Interviewer: The target is a C-type lectin domain-containing protein from Blattodea: MVVLPAAGVNMKAINWTVLTTVCILTSACMTQNTNGGNDSDHEKYKYCDIVLQKTEITEKEWVLNLLAKGYKLYSGMGYYKVYNISLQWGQSWQRCEDDGTHLLIINSEAEANVAREIVAAYPSVHAFHIGFHDFFLEGQYVTVHGQSLKAAGYSKWGSGQPDNYGDRENCGAMRRSATLADINCSYTYWFICERER

The starting minibinder is: MTKKERKEIRKVIEKIYKEAKRQLPELSEEELLGKVVMRIATRAMLKVRAKGGKPTAKAFKKEARKLLKATKEFFEELKKQ

Predicted complex (target, then binder):
Amino acid sequence: MVVLPAAGVNMKAINWTVLTTVCILTSACMTQNTNGGNDSDHEKYKYCDIVLQKTEITEKEWVLNLLAKGYKLYSGMGYYKVYNISLQWGQSWQRCEDDGTHLLIINSEAEANVAREIVAAYPSVHAFHIGFHDFFLEGQYVTVHGQSLKAAGYSKWGSGQPDNYGDRENCGAMRRSATLADINCSYTYWFICERER
Amino acid sequence: MTKKERKEIRKVIEKIYKEAKRQLPELSEEELLGKVVMRIATRAMLKVRAKGGKPTAKAFKKEARKLLKATKEFFEELKKQ
């Protein structure tokens, strides 16, 4: 979980630096809480409890804001919105960030099924920007959270993909089948934003 | 971004890792790399990309240092409790 209220819940007073720090720590805390504890890590669990309490308090307000922005809850997976605006990948990323969400990261076949259901409403749209790229090392794809695709849990490439042209930077896209493709980051496509539940 | 720029960016990430290791010695290497360092690096790069123009290692370093400073300040504040 990386989402904190940003653009849709009058967050003018929130310090962007603090928001970024909480997003980083929230992710670390979520992993620590699922692994069964090491007693020597008591201080790390103390910080996790504080962060989790804050995120729980704002969670209800955040959900209402996402719903007002047109996000839809899917089958216990999370909140999703297809933006019917063709933007470059970086602009798409920023739009999701302004909502307090992120570009879609498919992390399972079950989530791939949700993604296929979402785009079924748009039969004429062939591809969507989603949240992965190879900016740090050509041909090595990481999610917008910095995980490898394997670590994220889903790495099913479409036929003939990735095609990884030259020294061009490649950005993540999803075809209608929820299979992955790498595209030129300067191309414009519709995009999918996500917040995990 | 050129291959040379990518090499410079990776050197910046290595420096961030060394600093983060000093600040968060209790984290395992996997936690430090995957949950702190790479998240800082990814967000810094994405912020540079969102501004438009040509991404440079200099711009990346500036954003990454801001995020690392914020992370350090947050942990310093928690340690005072």

Designer: Nothing here is measured in a lab; the structures and the verdict on each change are computed predictions.

Interviewer: The first trial changes binder Leu27 to Phe, Lys47 to Arg, Arg49 to Pro and Phe74 to Tyr. What happens?

Designer: Affinity is expected to fall sharply, so the starting design remains the template. Originally, binder Arg49 pairs with target Glu169, Lys47 rests on target Trp93, and Phe74 on target Thr21 and Leu25. The variant cannot be placed reliably. Proline may disrupt the second helix, but no substitution is isolated.

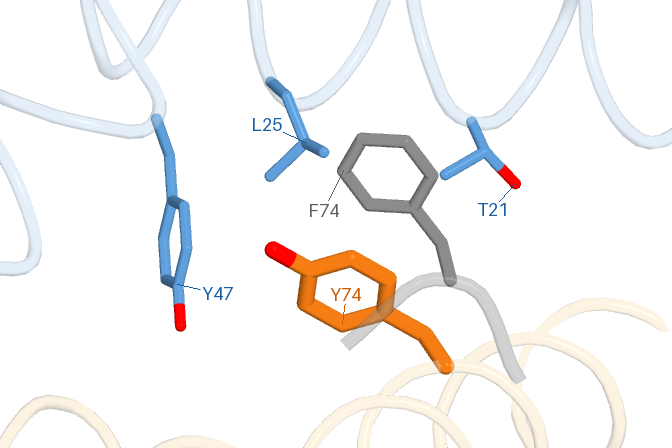
Phe74 to Tyr, overlaid on the template's pose, with the old side chain gray, the new one orange and target Thr21, Leu25 and Tyr47 blue. Only one of the repeated predictions is pictured each time, with dashes for its possible hydrogen bonds; the text goes by what most predictions agree on, which may be fewer bonds.

Interviewer: What about binder Lys35 to Glu, Ala41 to Leu, Arg43 to Tyr and Lys79 to Arg?

Designer: These are expected to reduce affinity greatly, leaving no dependable pose. Tyrosine cannot keep Arg43's salt bridge to target Glu97, and leucine might crowd target Phe136, where Ala41 fits. Position 35, which hydrogen-bonds to target Thr31 in the template, also reverses charge.

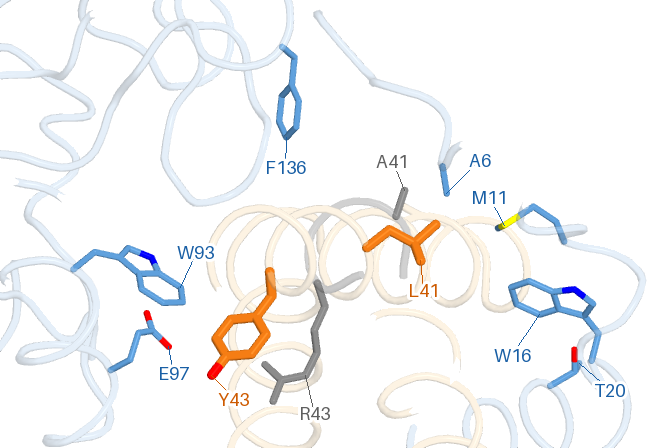
Arg43 to Tyr and Ala41 to Leu, with target Trp16, Thr20, Trp93, Glu97 and Phe136.

Interviewer: And binder Arg43 to Lys, Ala50 to Asp, Phe60 to Tyr and Lys79 to Glu?

Designer: Again a large reduction in affinity is expected. Binder Ala50 lies against target Trp93 and Gln94, and Phe60 against target Phe136. Polar groups may be costly beside those rings, though there is no trustworthy pose to confirm it.

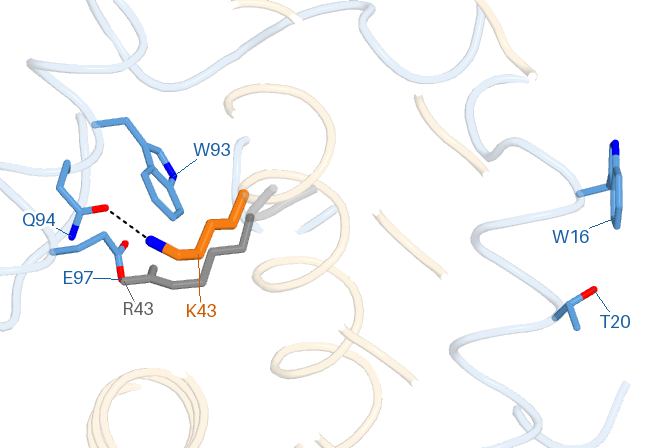
Arg43 to Lys, with target Trp16, Thr20, Trp93, Gln94 and Glu97.

Interviewer: How does binder Arg43 to Tyr fare with Thr56 to Ser?

Designer: The pair is expected to reduce affinity severely, and its placement is uncertain. Thr56, in a loop, has no stable target contact, so suspicion falls on losing Arg43's bonds to target Thr20 and Glu97.

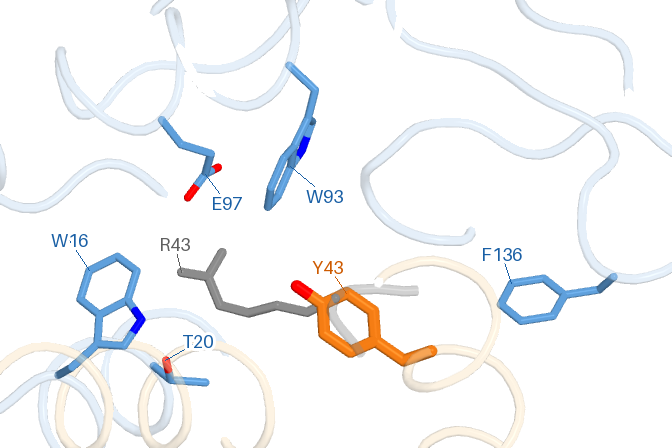
Arg43 to Tyr, overlaid on the template's pose, with target Trp16, Thr20, Trp93 and Glu97.

Interviewer: What does binder Lys3 to Leu do alone?

Designer: It is expected to reduce affinity greatly, and no reliable pose emerges. Lys3, in the first helix, has no lasting hold on the target, so the contacts don't explain this.

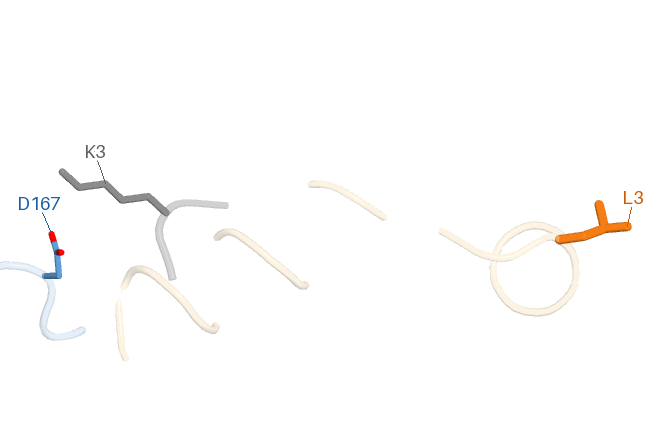
Lys3 to Leu, overlaid on the template's pose, with target Asp167.

Interviewer: What about Val36 to Leu and Thr42 to Ser, in the binder's second helix?

Designer: Together they are expected to enhance affinity, and both enter the template. Thr42 leaned on target Val144; serine hydrogen-bonds to that residue's backbone and lies against target His145. Dropping the methyl may let the hydroxyl approach, though the substitutions aren't separated. Position 36 loses its faint touch on target Ile24, and binder Arg43 lets go of target Thr20.

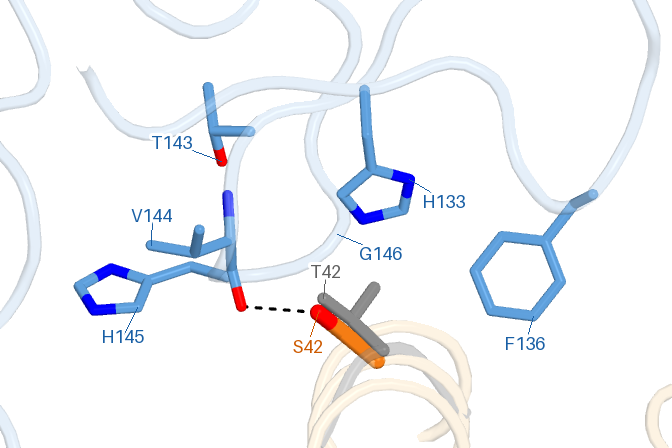
Thr42 to Ser, with the old binder overlaid on the new pose, beside target His133, Val144, His145 and Gly146.

Interviewer: On that template, what does binder Arg43 to Lys do?

Designer: A steep reduction in affinity is expected, with no credible pose. Lysine keeps the charge, so this template may depend on arginine's reach or broader hydrogen bonding to engage target Glu97.

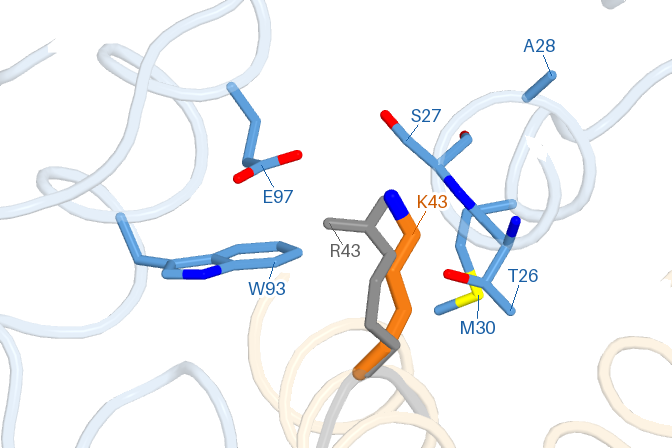
Arg43 to Lys, overlaid on the template's pose, with target residues including Trp93 and Glu97.

Interviewer: And binder Arg43 to Leu, Met45 to Arg, Phe60 to Val and Leu67 to His?

Designer: They are expected to reduce affinity heavily. The variant has no reliable placement, but leucine cannot pair with target Glu97, and binder Met45 and Phe60 both normally cover target Phe136. Charging one and shrinking the other probably spoils that cover.

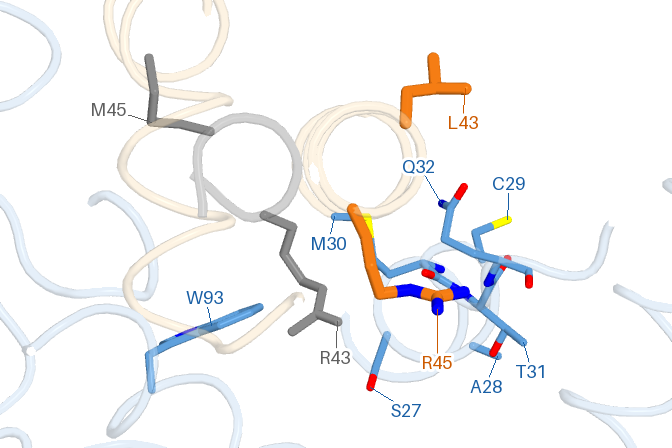
Arg43 to Leu and Met45 to Arg, overlaid on the template's pose, with target Ser27 through Gln32 and Trp93.

Interviewer: What about binder Arg49 to Trp?

Designer: Expected affinity is much reduced, and the pose becomes uncertain. Arg49 lies along target Phe135 and pairs with target Glu169. Tryptophan forfeits that salt bridge, and its rigid ring may fit poorly.

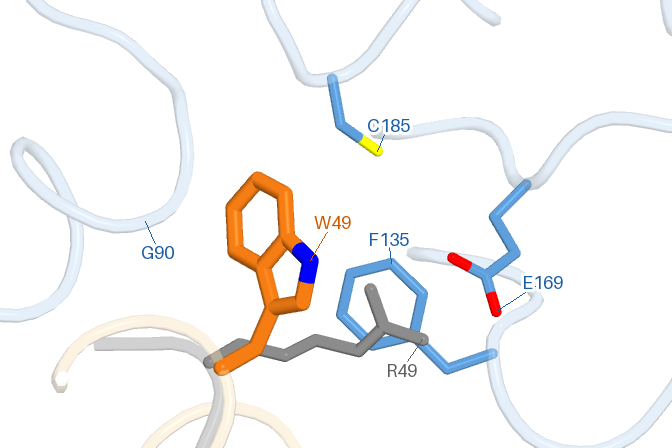
Arg49 to Trp, overlaid on the template's pose, with target Gly90, Phe135 and Glu169.

Interviewer: And Leu32 to Glu, in the binder's second helix?

Designer: This is expected to enhance affinity greatly, and it joins the template. Neither side chain has a steady target contact here, so direct contacts don't explain the gain. The binder shifts, and its Met1 meets target Glu169. Glutamate may favor that arrangement indirectly.

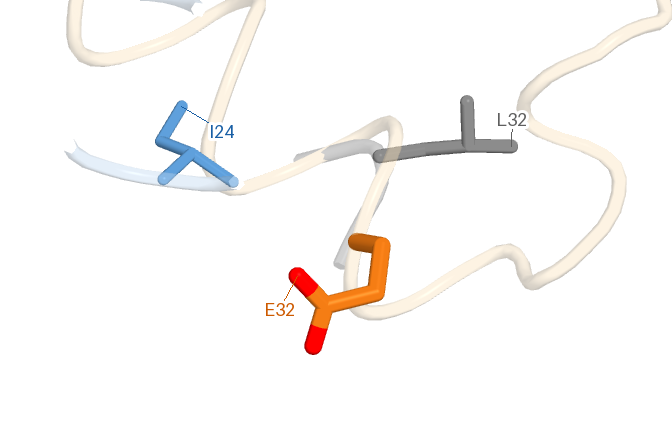
Leu32 to Glu, with the old binder overlaid on the new pose, beside target Ile24.

Interviewer: With Glu32 in place, what does binder Arg43 to Lys do?

Designer: Affinity is expected to stay about level, so the template stands. Lysine keeps the salt bridge to target Glu97, although binder Met1 leaves target Glu169. The same substitution was very damaging before Glu32, so tolerance depends on the surrounding design.

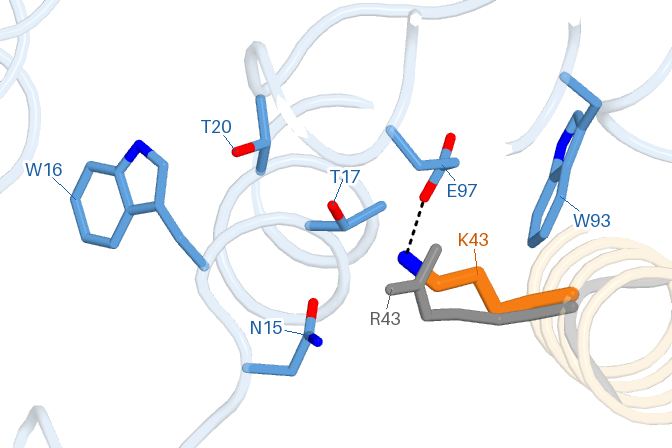
Arg43 to Lys, with target Thr17, Thr20, Trp93 and Glu97.

Interviewer: How about Phe75 to Leu, in the binder's third helix?

Designer: Little change in affinity is expected, and it isn't kept. Neither residue engages the target consistently in this pose, which may be why the ring is dispensable.

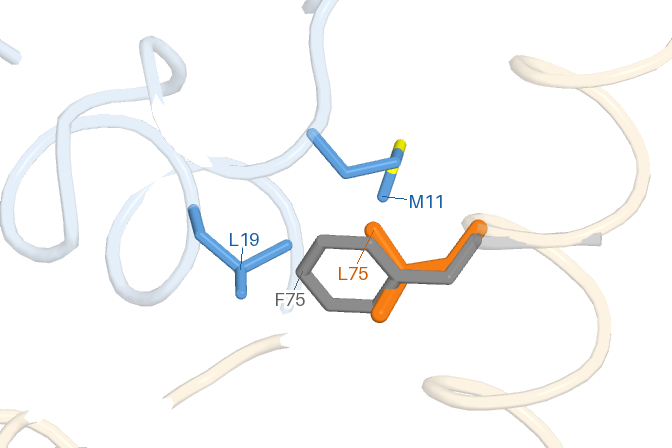
Phe75 to Leu, with the old binder overlaid on the new pose, beside target Met11 and Leu19.

Interviewer: What follows from binder Ala41 to Phe, Lys47 to Arg, Arg49 to Met and Gln81 to Lys?

Designer: The set is expected to reduce affinity strongly. Phe41 only grazes target Phe136, where alanine sat snugly, and as the pose shifts, binder Arg10 and Met38 lose that residue too. This suggests crowding. However, Met49 also gives up the salt bridge to target Glu169, and position 81 loses target Ile50, so blame remains uncertain.

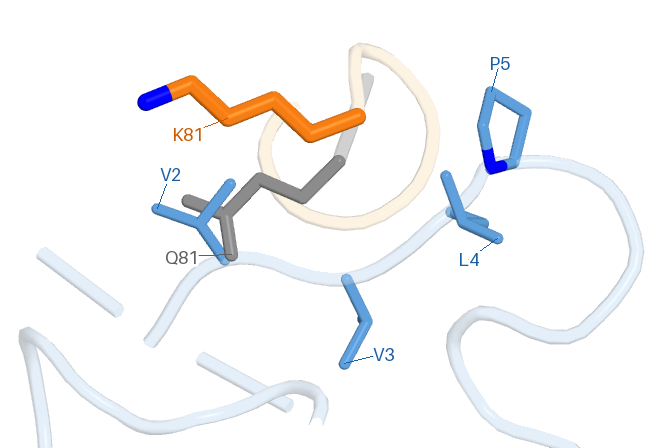
Gln81 to Lys, with the old binder overlaid on the new pose, beside target Val2, Val3, Leu4 and Pro5.

Interviewer: And Glu26 to Met, in a binder loop?

Designer: Predicted affinity is essentially unchanged, and the template keeps glutamate. Glu26 rests on target Tyr47 while methionine finds no regular partner, so that contact seems to matter little.

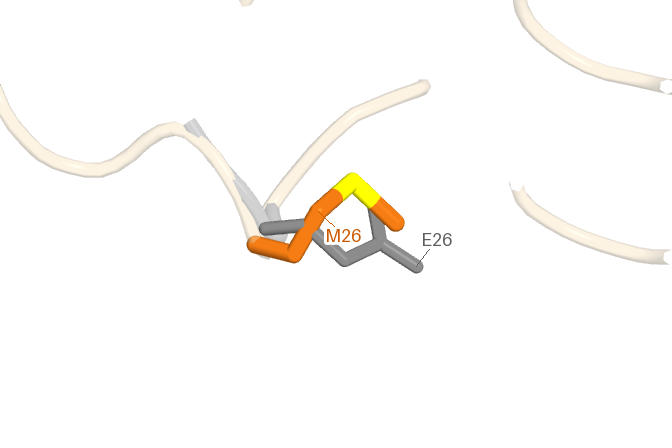
Glu26 to Met, with the old binder overlaid on the new pose and no target residue near enough to draw.

Interviewer: What about binder Phe74 to Trp?

Designer: It is expected to leave affinity about the same, and isn't carried forward. The larger ring keeps target Val51 and trades target Thr21 for Val22 and Thr26. Binder Glu77 gains a salt bridge to target Lys54, while binder Met1 loses target Glu169. New contacts need not bring a net gain.

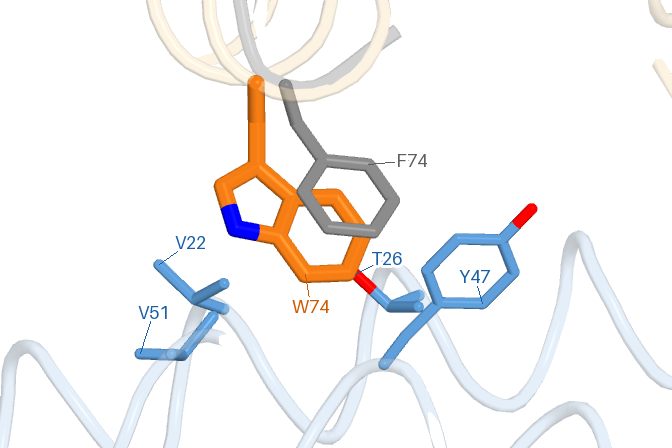
Phe74 to Trp, with the old binder overlaid on the new pose, beside target Val22, Thr26, Tyr47 and Val51.

Interviewer: What does binder Met45 to Arg do by itself?

Designer: It is expected to reduce affinity drastically, with no convincing pose. Methionine nestles against target Phe135 and Phe136, and burying a charge in that oily patch is probably costly. This could also account for the earlier loss in the group containing Arg45.

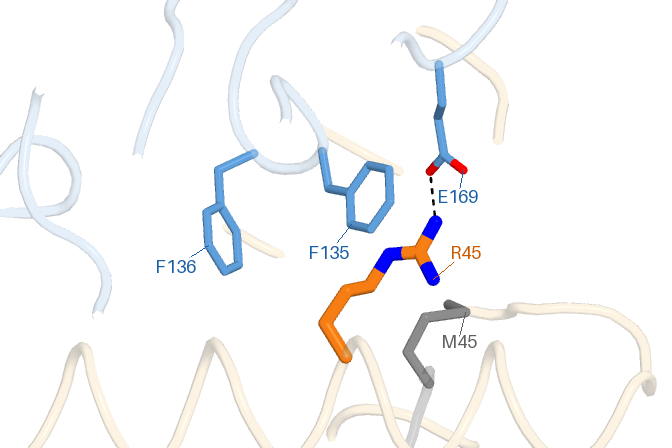
Met45 to Arg, with target Phe135, Phe136 and Glu169.

Interviewer: And binder Glu29 to Asp, Arg43 to Lys, Leu46 to Gly and Arg49 to Ile?

Designer: The combination is expected to enhance affinity and becomes the template. Lys43 keeps the bridge to target Glu97, hydrogen-bonds to target Thr20 and lies against target Thr17, Thr21 and Trp93. Ile49 loses the bridge to target Glu169 but rests on target Gly90 and Phe135. Gly46 surrenders nearly all of leucine's packing, and Asp29 just brushes target Gln32.

The pose shifts, with binder Arg6 gaining a hydrogen bond to the backbone of target Asp134 and binder Ser42 losing its bond to target Val144. Smaller side chains may let the helix settle differently, but no single substitution earns the credit.

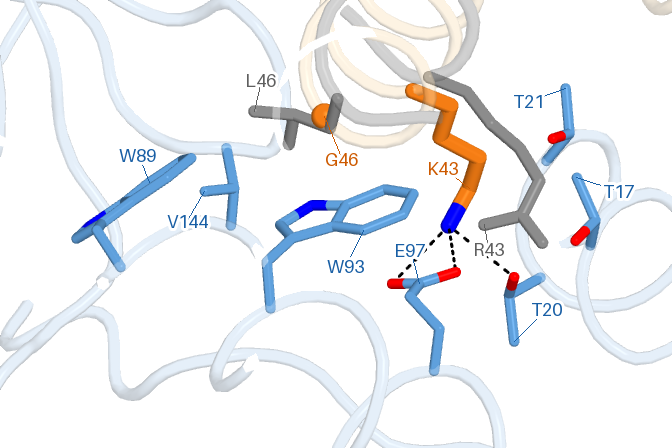
Arg43 to Lys and Leu46 to Gly, with target Thr17, Thr20, Thr21, Trp89, Trp93, Glu97 and Val144.

Interviewer: What about binder Gly46 to Ile?

Designer: That is expected to reduce affinity, so glycine stays. Isoleucine reaches target Trp89, Trp93, His133, Phe135 and Val144, and binder Ser42 gains hydrogen bonds. Yet binder Arg6 loses its salt bridges to target Asp134 and Glu138 and its contact with target Phe135. In this template, filling one space may cost more valuable interactions elsewhere.

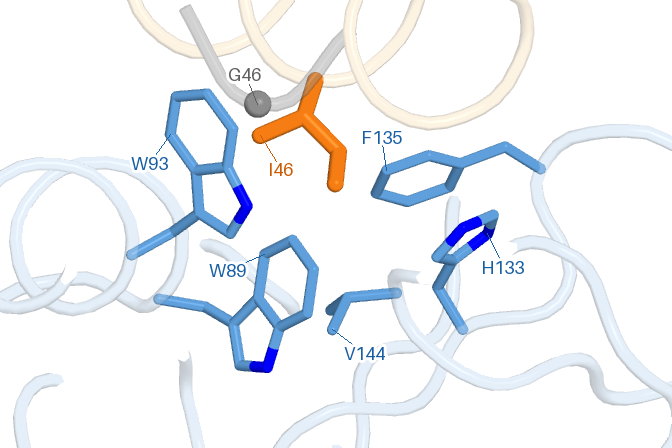
Gly46 to Ile, with target Trp89, Trp93, His133, Phe135 and Val144.

Interviewer: Which design comes out best overall?

Designer: The one carrying Glu29 to Asp, Leu32 to Glu, Val36 to Leu, Thr42 to Ser, Arg43 to Lys, Leu46 to Gly and Arg49 to Ile. Its interface is confidently predicted, and its expected affinity is far above the start's.

Its sequence is: MTKKERKEIRKVIEKIYKEAKRQLPELSDEEELGKLVMRIASKAMGKVIAKGGKPTAKAFKKEARKLLKATKEFFEELKKQ

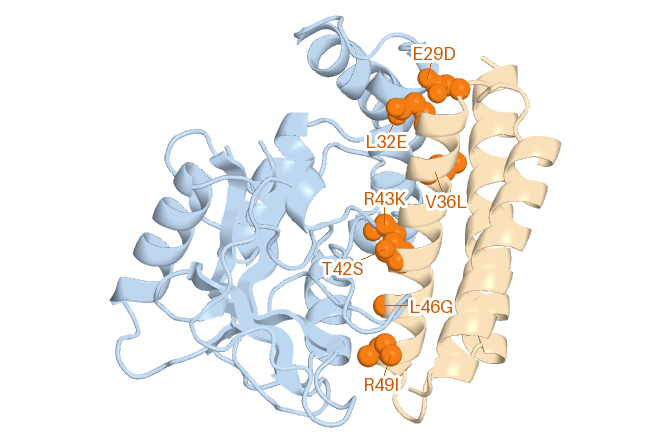
The whole final complex, with the target pale blue, the binder pale orange and side chains that differ from the start as orange spheres.

Interviewer: So what does this target want from a binder?

Designer: The predictions favor a nonpolar cradle for target Phe136, built from binder Ile9, Ile13, Met38, a small Ala41, Met45 and Phe60, with Met45 and Ile49 covering target Phe135. Around it they favor polar anchors: binder Arg6 for target Asp134 and Glu138, a positive residue at binder position 43 for target Glu97, and a small hydroxyl at 42, which ends up bonded to the backbone of target Gly146.

They also prefer glutamate over leucine at binder position 32, for reasons the contacts leave open, and glycine over isoleucine at 46 in the final setting. Binder positions 26, 74 and 75 tolerate the changes tried. The predictions argue against arginine at 45 and, in the templates where they were tried, tryptophan at 49 and leucine at 3. They reward added packing only uncertainly, so each substitution is best judged by what happens across the whole interface.